Scientist: The target is an ANTAR domain-containing protein from Streptomyces: MTVTDRARARLDEATGIVAIVGGVTRERARAVLGEMAAHTRIKEQHVAELVVEWAVSGRLPAELRRELGRRLDAGQGAPAAEPAG

The starting design is a 92-residue minibinder: PTLKEKIRTLINNLKFAREFVRELRRRGKKVAVTLEEFLQNIKEFIEGYFGKELDMIKLVEELRERIKKGGITTEELIEIAIKLLKKILAKM

Here is the predicted structure of the unmutated complex.
Amino acid sequence: MTVTDRARARLDEATGIVAIVGGVTRERARAVLGEMAAHTRIKEQHVAELVVEWAVSGRLPAELRRELGRRLDAGQGAPAAEPAG
Amino acid sequence: PTLKEKIRTLINNLKFAREFVRELRRRGKKVAVTLEEFLQNIKEFIEGYFGKELDMIKLVEELRERIKKGGITTEELIEIAIKLLKKILAKM
């Protein structure tokens, strides 16, 4: 039981979730998690935990959900994801 | 987490992916990866999350065969994956 092993497992799982959800490479998905953490000022491990919980519960803090969308869209062009409503 | 819970989690991931693909299509966009790369993402997640579960290995192989037949979109591959996972879940 090490903090590093648990953190690594959560990060790997979250990376896989983002890659599937966003249709991006795992390397891009891993970068997206880091970018989300940097812009929200939430520790990367905690972002990973929240993404994993989102897959289970359907709940992700709105700020993180919007940032995830922006980061996935940035790699594929810039759709008007937020202001359309 | 139980095997059932893990399967539900993967179904949820694929439902989120389905919504993202639909949203990109509405805006004239496509996912960044090819269909083969999308399957590779699923395969790698399954290997890490489920390990050597036979039903999951068979699911990946069935998806690969559907890609080889050709003529499907990423959205259609996602739908097939969800249906297969729901069948596995229903038997448990």

Where do they meet?

Colleague: The binder's first two helices and their connecting loop cover a mostly helical target surface. The target offers a hydrophobic patch around Ile17, Ile20, Val21 and Trp54, a loop from Gly23 to Thr25, and charged residues including Glu13, Arg26 and Asp73. All structures and binding effects here are computed predictions, not measurements.

Scientist: The start is our first reference. Binder Phe45, in helix 2, touches target Gly16, Ile17 and Ile20. Does F45Y make a better or a worse binder?

Colleague: A far better one, by prediction, and it becomes the reference. Tyr45 touches target Gly16 and Ile20 with no new hydrogen bond, so the contacts don't explain the gain.

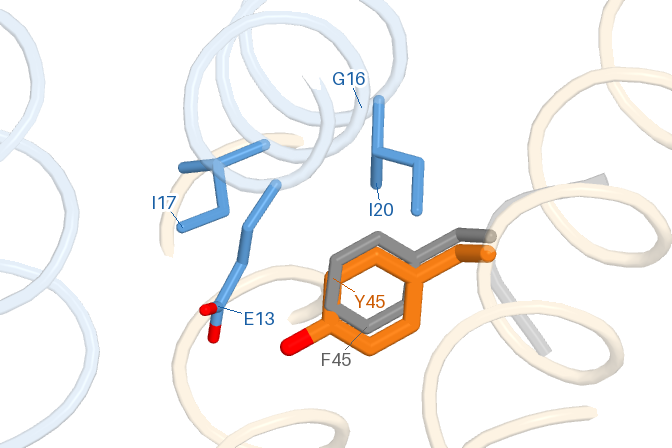
F45Y beside target Glu13, Gly16, Ile17 and Ile20, with the old side chain gray, the new one orange and target residues blue. These views use one predicted model apiece and draw its polar contacts as dashes; the description keeps to bonds found in a majority of the models.

Scientist: Binder Phe20, in helix 1, rests against target Gly22 and Leu72. Suppose F20R were introduced. What would happen?

Colleague: Binding would likely improve, and the mutation is kept. Arg20 retains both contacts, hydrogen-bonds to the target's Gly22 backbone and forms a salt bridge with its Asp73. Arginine probably suits this spot because its long stem packs while its tip pairs with the acid.

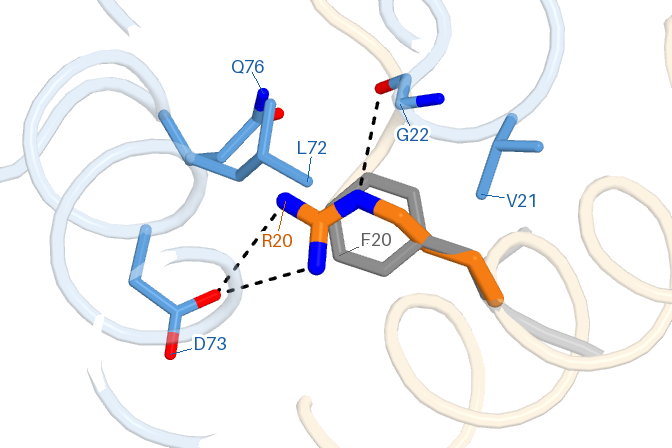
F20R beside target Gly22, Leu72 and Asp73.

Scientist: In the binder's loop, Val33 lies along target Gly23, Val24 and Thr25, bonding backbone to backbone with Gly23. Could V33Y cost some grip?

Colleague: Yes, the predicted grip loosens greatly, so valine stays. Tyr33 touches only target Gly23, without the bond, and binder Asn41 loses target Ala19. The bulky ring probably shifts how the binder sits.

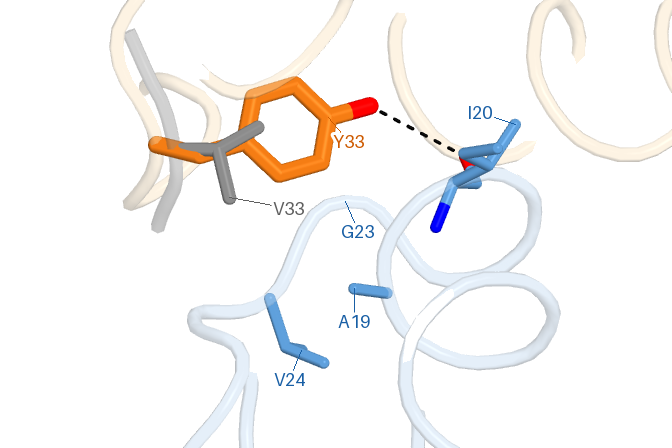
V33Y near target Ala19, Ile20, Gly23 and Val24, with the old binder laid onto the new pose.

Scientist: Binder Val31, in the same loop, touches target Gly23. What does V31I do to binding?

Colleague: Nothing notable in the prediction, so the reference stands. Ile31 makes the same contact, and its extra carbon finds no new partner.

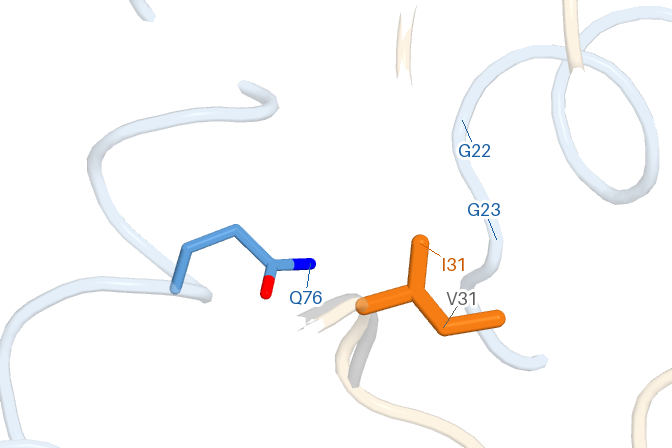
V31I beside target Gly22, Gly23 and Gln76.

Scientist: Binder Phe16, in helix 1, meets target Val21 and Trp54. Is the binder better or worse with F16L?

Colleague: Neither; it is predicted to be comparable, and phenylalanine stays. Leu16 reaches both partners, suggesting that a hydrophobic side chain suffices without a ring.

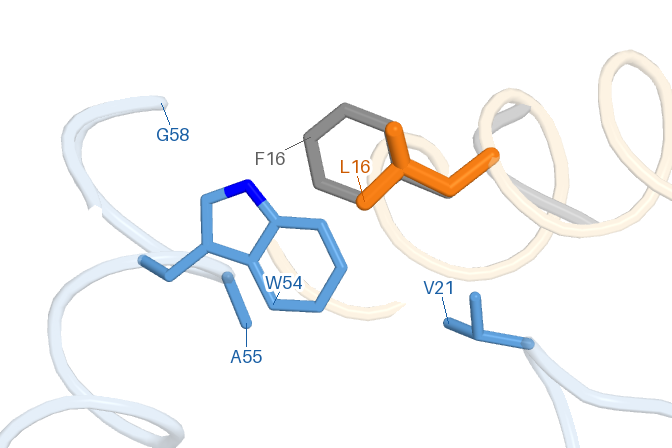
F16L beside target Val21, Trp54 and Ala55.

Scientist: Binder Arg20 engages target Gly22, Leu72 and Asp73. What would happen with R20M?

Colleague: Binding would probably weaken sharply, so arginine remains. Met20 only grazes target Val21 and Leu72. Losing arginine's salt bridge and hydrogen bond likely contributes, even though binder Lys29 now pairs with target Asp73.

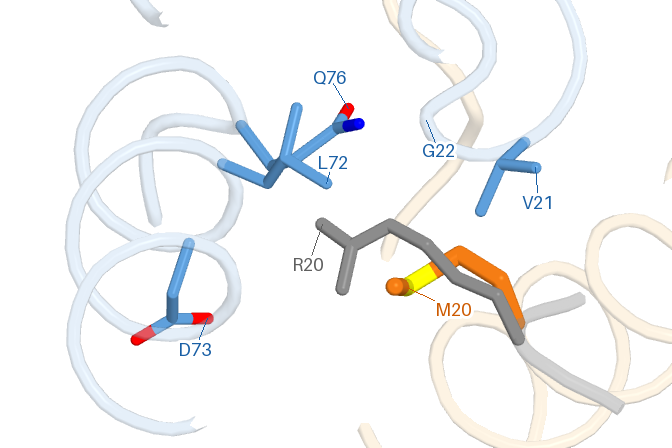
R20M beside target Val21, Gly22, Leu72 and Asp73.

Scientist: Binder Ala17, in helix 1, sits against target Ile20 and Val21. Could A17F loosen the hold?

Colleague: Yes, the modelled hold is far weaker, and alanine stays. Phe17 additionally reaches target Gly22 and Gly23, but binder Asn12, Asn13 and Val31 lose their contacts with target Ala55, Ile17 and Gly23, respectively. A ring in this tight space probably pushes its neighbours out of position.

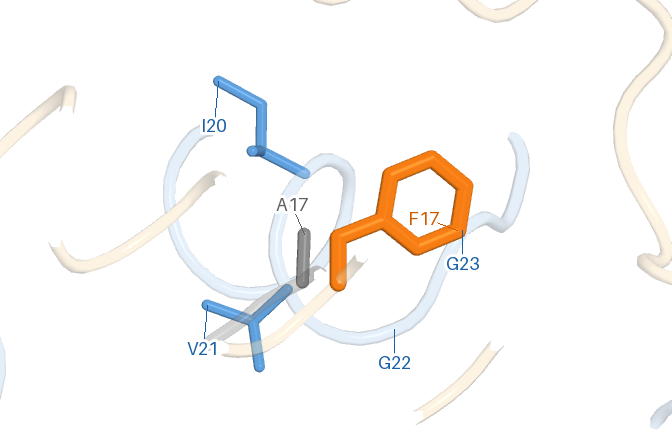
A17F beside target Ile20, Val21, Gly22 and Gly23.

Scientist: Binder Asn41, in helix 2, touches target Ala19 and hydrogen-bonds to the backbone there and at Val24. What does N41F do?

Colleague: It greatly weakens predicted binding and is dropped. The binder cannot be placed reliably, so the new contacts are unknown. Phenylalanine may be too bulky and nonpolar to sit against that backbone.

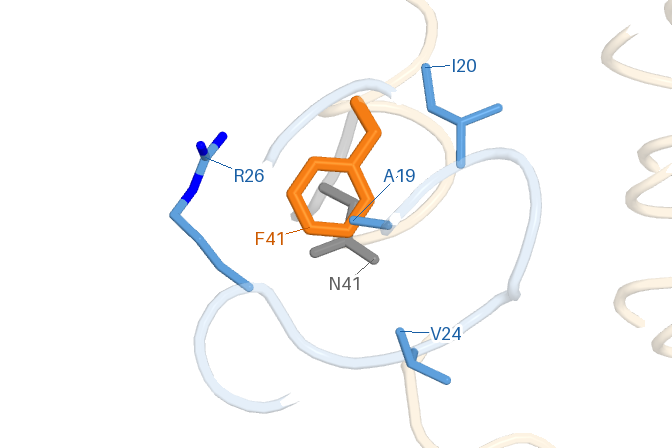
N41F with target Ala19, Ile20, Val24 and Arg26.

Scientist: Binder Asn13, in helix 1, touches target Ile17. Would you judge N13I better or worse?

Colleague: Better, as computed, and it joins the reference. Ile13 contacts target Ile17, Ile20 and Ala55, probably matching this hydrophobic patch better than an amide does. Binder Ile42 also reaches target Ile20, and the backbone of binder Lys30 bonds to target Gln76.

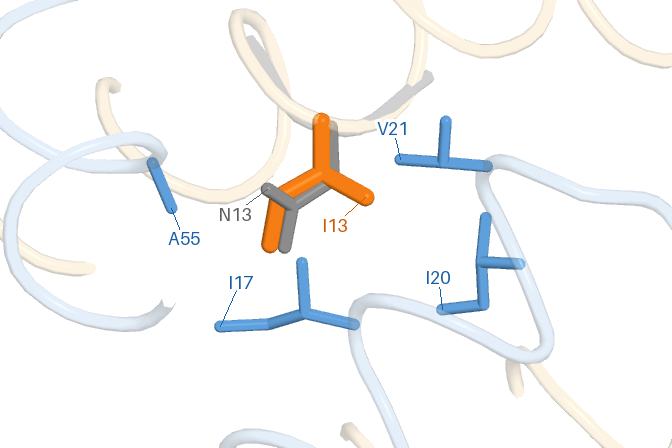
N13I beside target Ile17, Ile20, Val21 and Ala55.

Scientist: Binder Arg27, in helix 1, forms a salt bridge with target Asp73. Suppose the trial is R27K. What follows?

Colleague: Probably little change in binding, so arginine stays. Lys27 keeps the bridge, suggesting that either positive side chain serves.

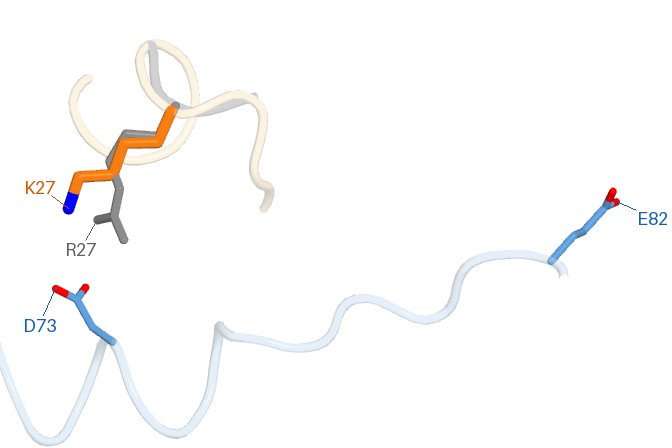
R27K with target Asp73 and Glu82.

Scientist: Back at binder Val31, against target Gly23, could V31K cost any grip?

Colleague: No, the expected grip stays as before, as does the reference. Lys31 still touches target Gly23, while binder Phe38 loses that residue and binder Ala32 gains target Val24. The position may be exposed enough to tolerate a charge.

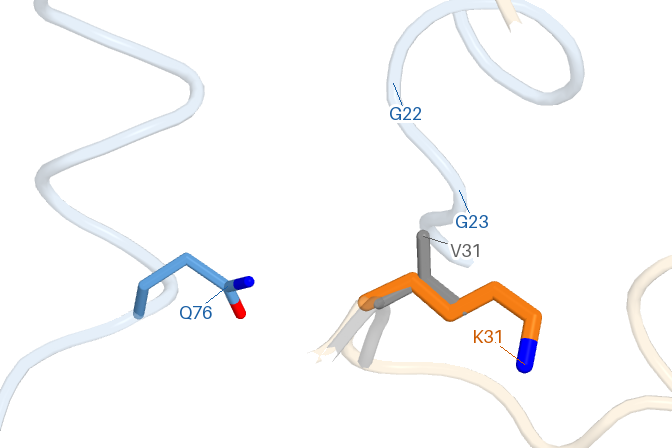
V31K beside target Gly22, Gly23 and Gln76.

Scientist: Binder Thr9, in helix 1, leans on target Ala55. What does T9F do?

Colleague: Predicted binding holds steady, and threonine remains. Phe9 touches target Ala55 and Val56, but binder Asn12 and Tyr49 lose hydrogen bonds to the target backbone at Val56 and Glu13. The gains and losses may cancel.

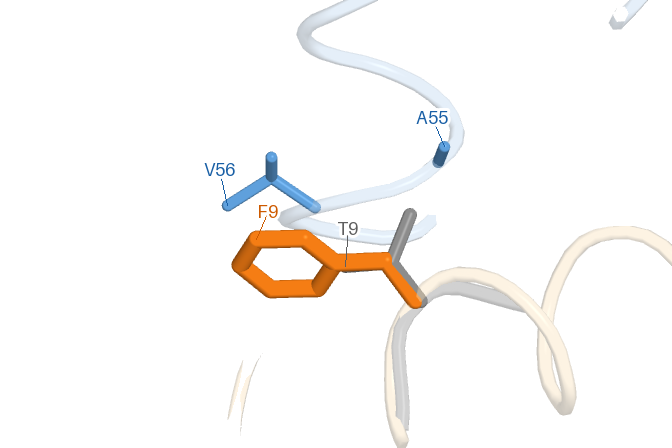
T9F beside target Ala55 and Val56.

Scientist: Binder Tyr49, in helix 2, touches target Glu13 and bonds to its backbone. Does Y49V make the binder better or worse?

Colleague: Neither, by prediction, so it isn't carried forward. Val49 keeps the contact without the hydrogen bond, which suggests that bond adds little.

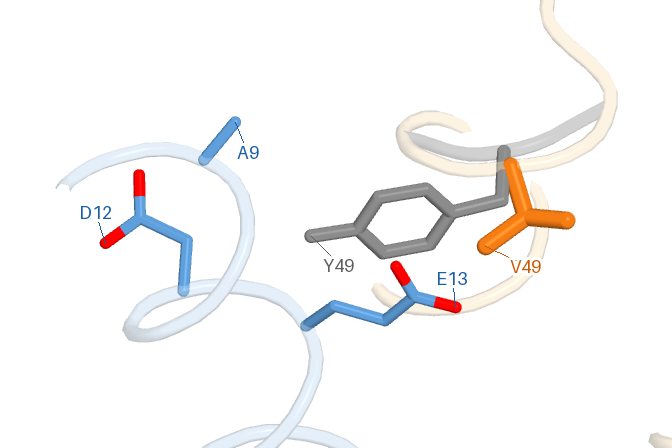
Y49V near target Ala9, Asp12 and Glu13.

Scientist: Binder Val33 still lines the target loop and bonds to its Gly23. What would happen if V33Q were introduced?

Colleague: Binding would probably change little, and valine stays. Gln33 touches target Gly23 and Val24. Binder positions 32 and 33 both lose their backbone bonds to Gly23, but glutamine bonds to the target's Val24 backbone, perhaps compensating in a way tyrosine does not.

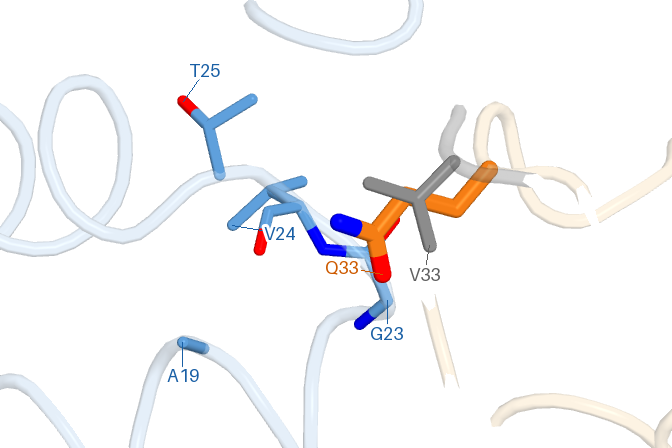
V33Q beside target Gly23, Val24 and Thr25.

Scientist: Binder Asn41 bonds to the target backbone at Ala19 and Val24. Could N41D weaken the grip?

Colleague: No, the computed grip is about the same, and the reference stands. Asp41 touches target Ala19 without either bond, while binder Glu44 gains packing against target Arg26. Given the phenylalanine result, a small polar side chain seems to matter more than those particular bonds.

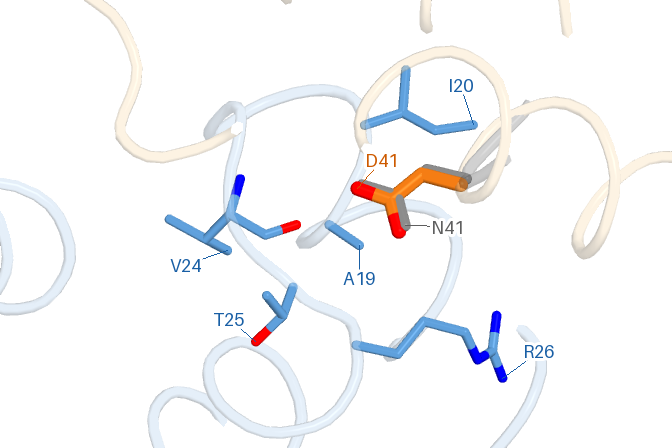
N41D beside target Ala19, Val24 and Arg26.

Scientist: In the current reference, binder Tyr45 touches target Ile20. What does Y45W do to binding?

Colleague: Nothing notable is predicted, so tyrosine stays. Trp45 spreads across target Glu13, Gly16, Ile17 and Ile20 and bonds to the Glu13 backbone. Binder Tyr49 loses its own bond there and binder Asn41 loses target Ala19, possibly offsetting the wider contact.

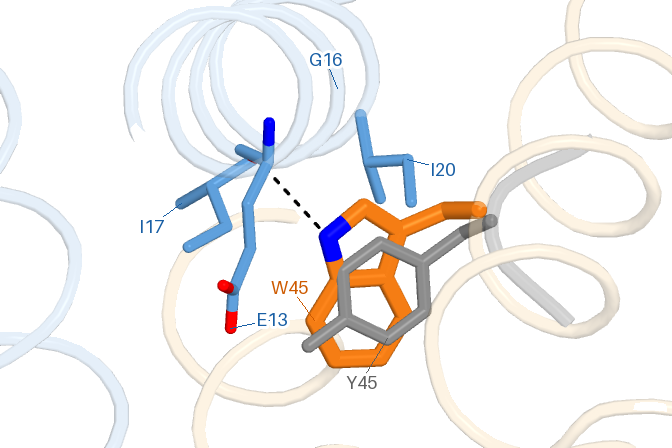
Y45W beside target Glu13, Gly16, Ile17 and Ile20.

Scientist: Binder Tyr49 therefore keeps its contact and hydrogen bond with target Glu13. Is Y49Q better or worse?

Colleague: Neither; modelled binding is comparable, and the reference is unchanged. Like valine, Gln49 touches target Glu13 without the bond, again suggesting a tolerant position.

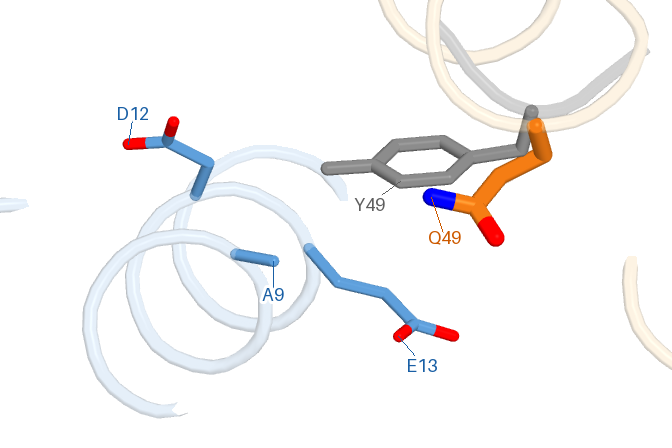
Y49Q near target Ala9, Asp12 and Glu13.

Scientist: Which design is best overall?

Colleague: The one carrying F45Y, F20R and N13I. It is predicted to bind far better than the start, with a confidently modelled interface: PTLKEKIRTLINILKFARERVRELRRRGKKVAVTLEEFLQNIKEYIEGYFGKELDMIKLVEELRERIKKGGITTEELIEIAIKLLKKILAKM

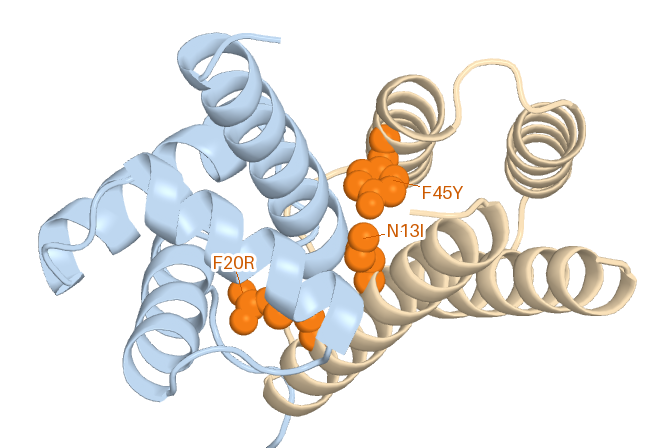
The final complex, with the target pale blue, the binder pale orange and side chains that differ from the start as orange spheres.

Scientist: So what does this target want from a binder?

Colleague: On binder helix 1, the predictions favor hydrophobic side chains sized to the target's patch: isoleucine at 13, phenylalanine or leucine at 16, and a small alanine at 17. They favor arginine at 20 over phenylalanine or methionine, probably to pair with target Asp73, which either arginine or lysine at 27 also reaches.

On binder helix 2, they favor tyrosine at 45 over phenylalanine, with tryptophan comparable to tyrosine, and a compact asparagine or aspartate at 41. Valine or glutamine at binder position 33 suits the target loop, while positions 9, 31 and 49 tolerate the mutations tried. Above all, the predictions argue against replacing Arg20 with a nonpolar residue and against bulky rings at 17, 33 and 41, where the binder lies close to the target.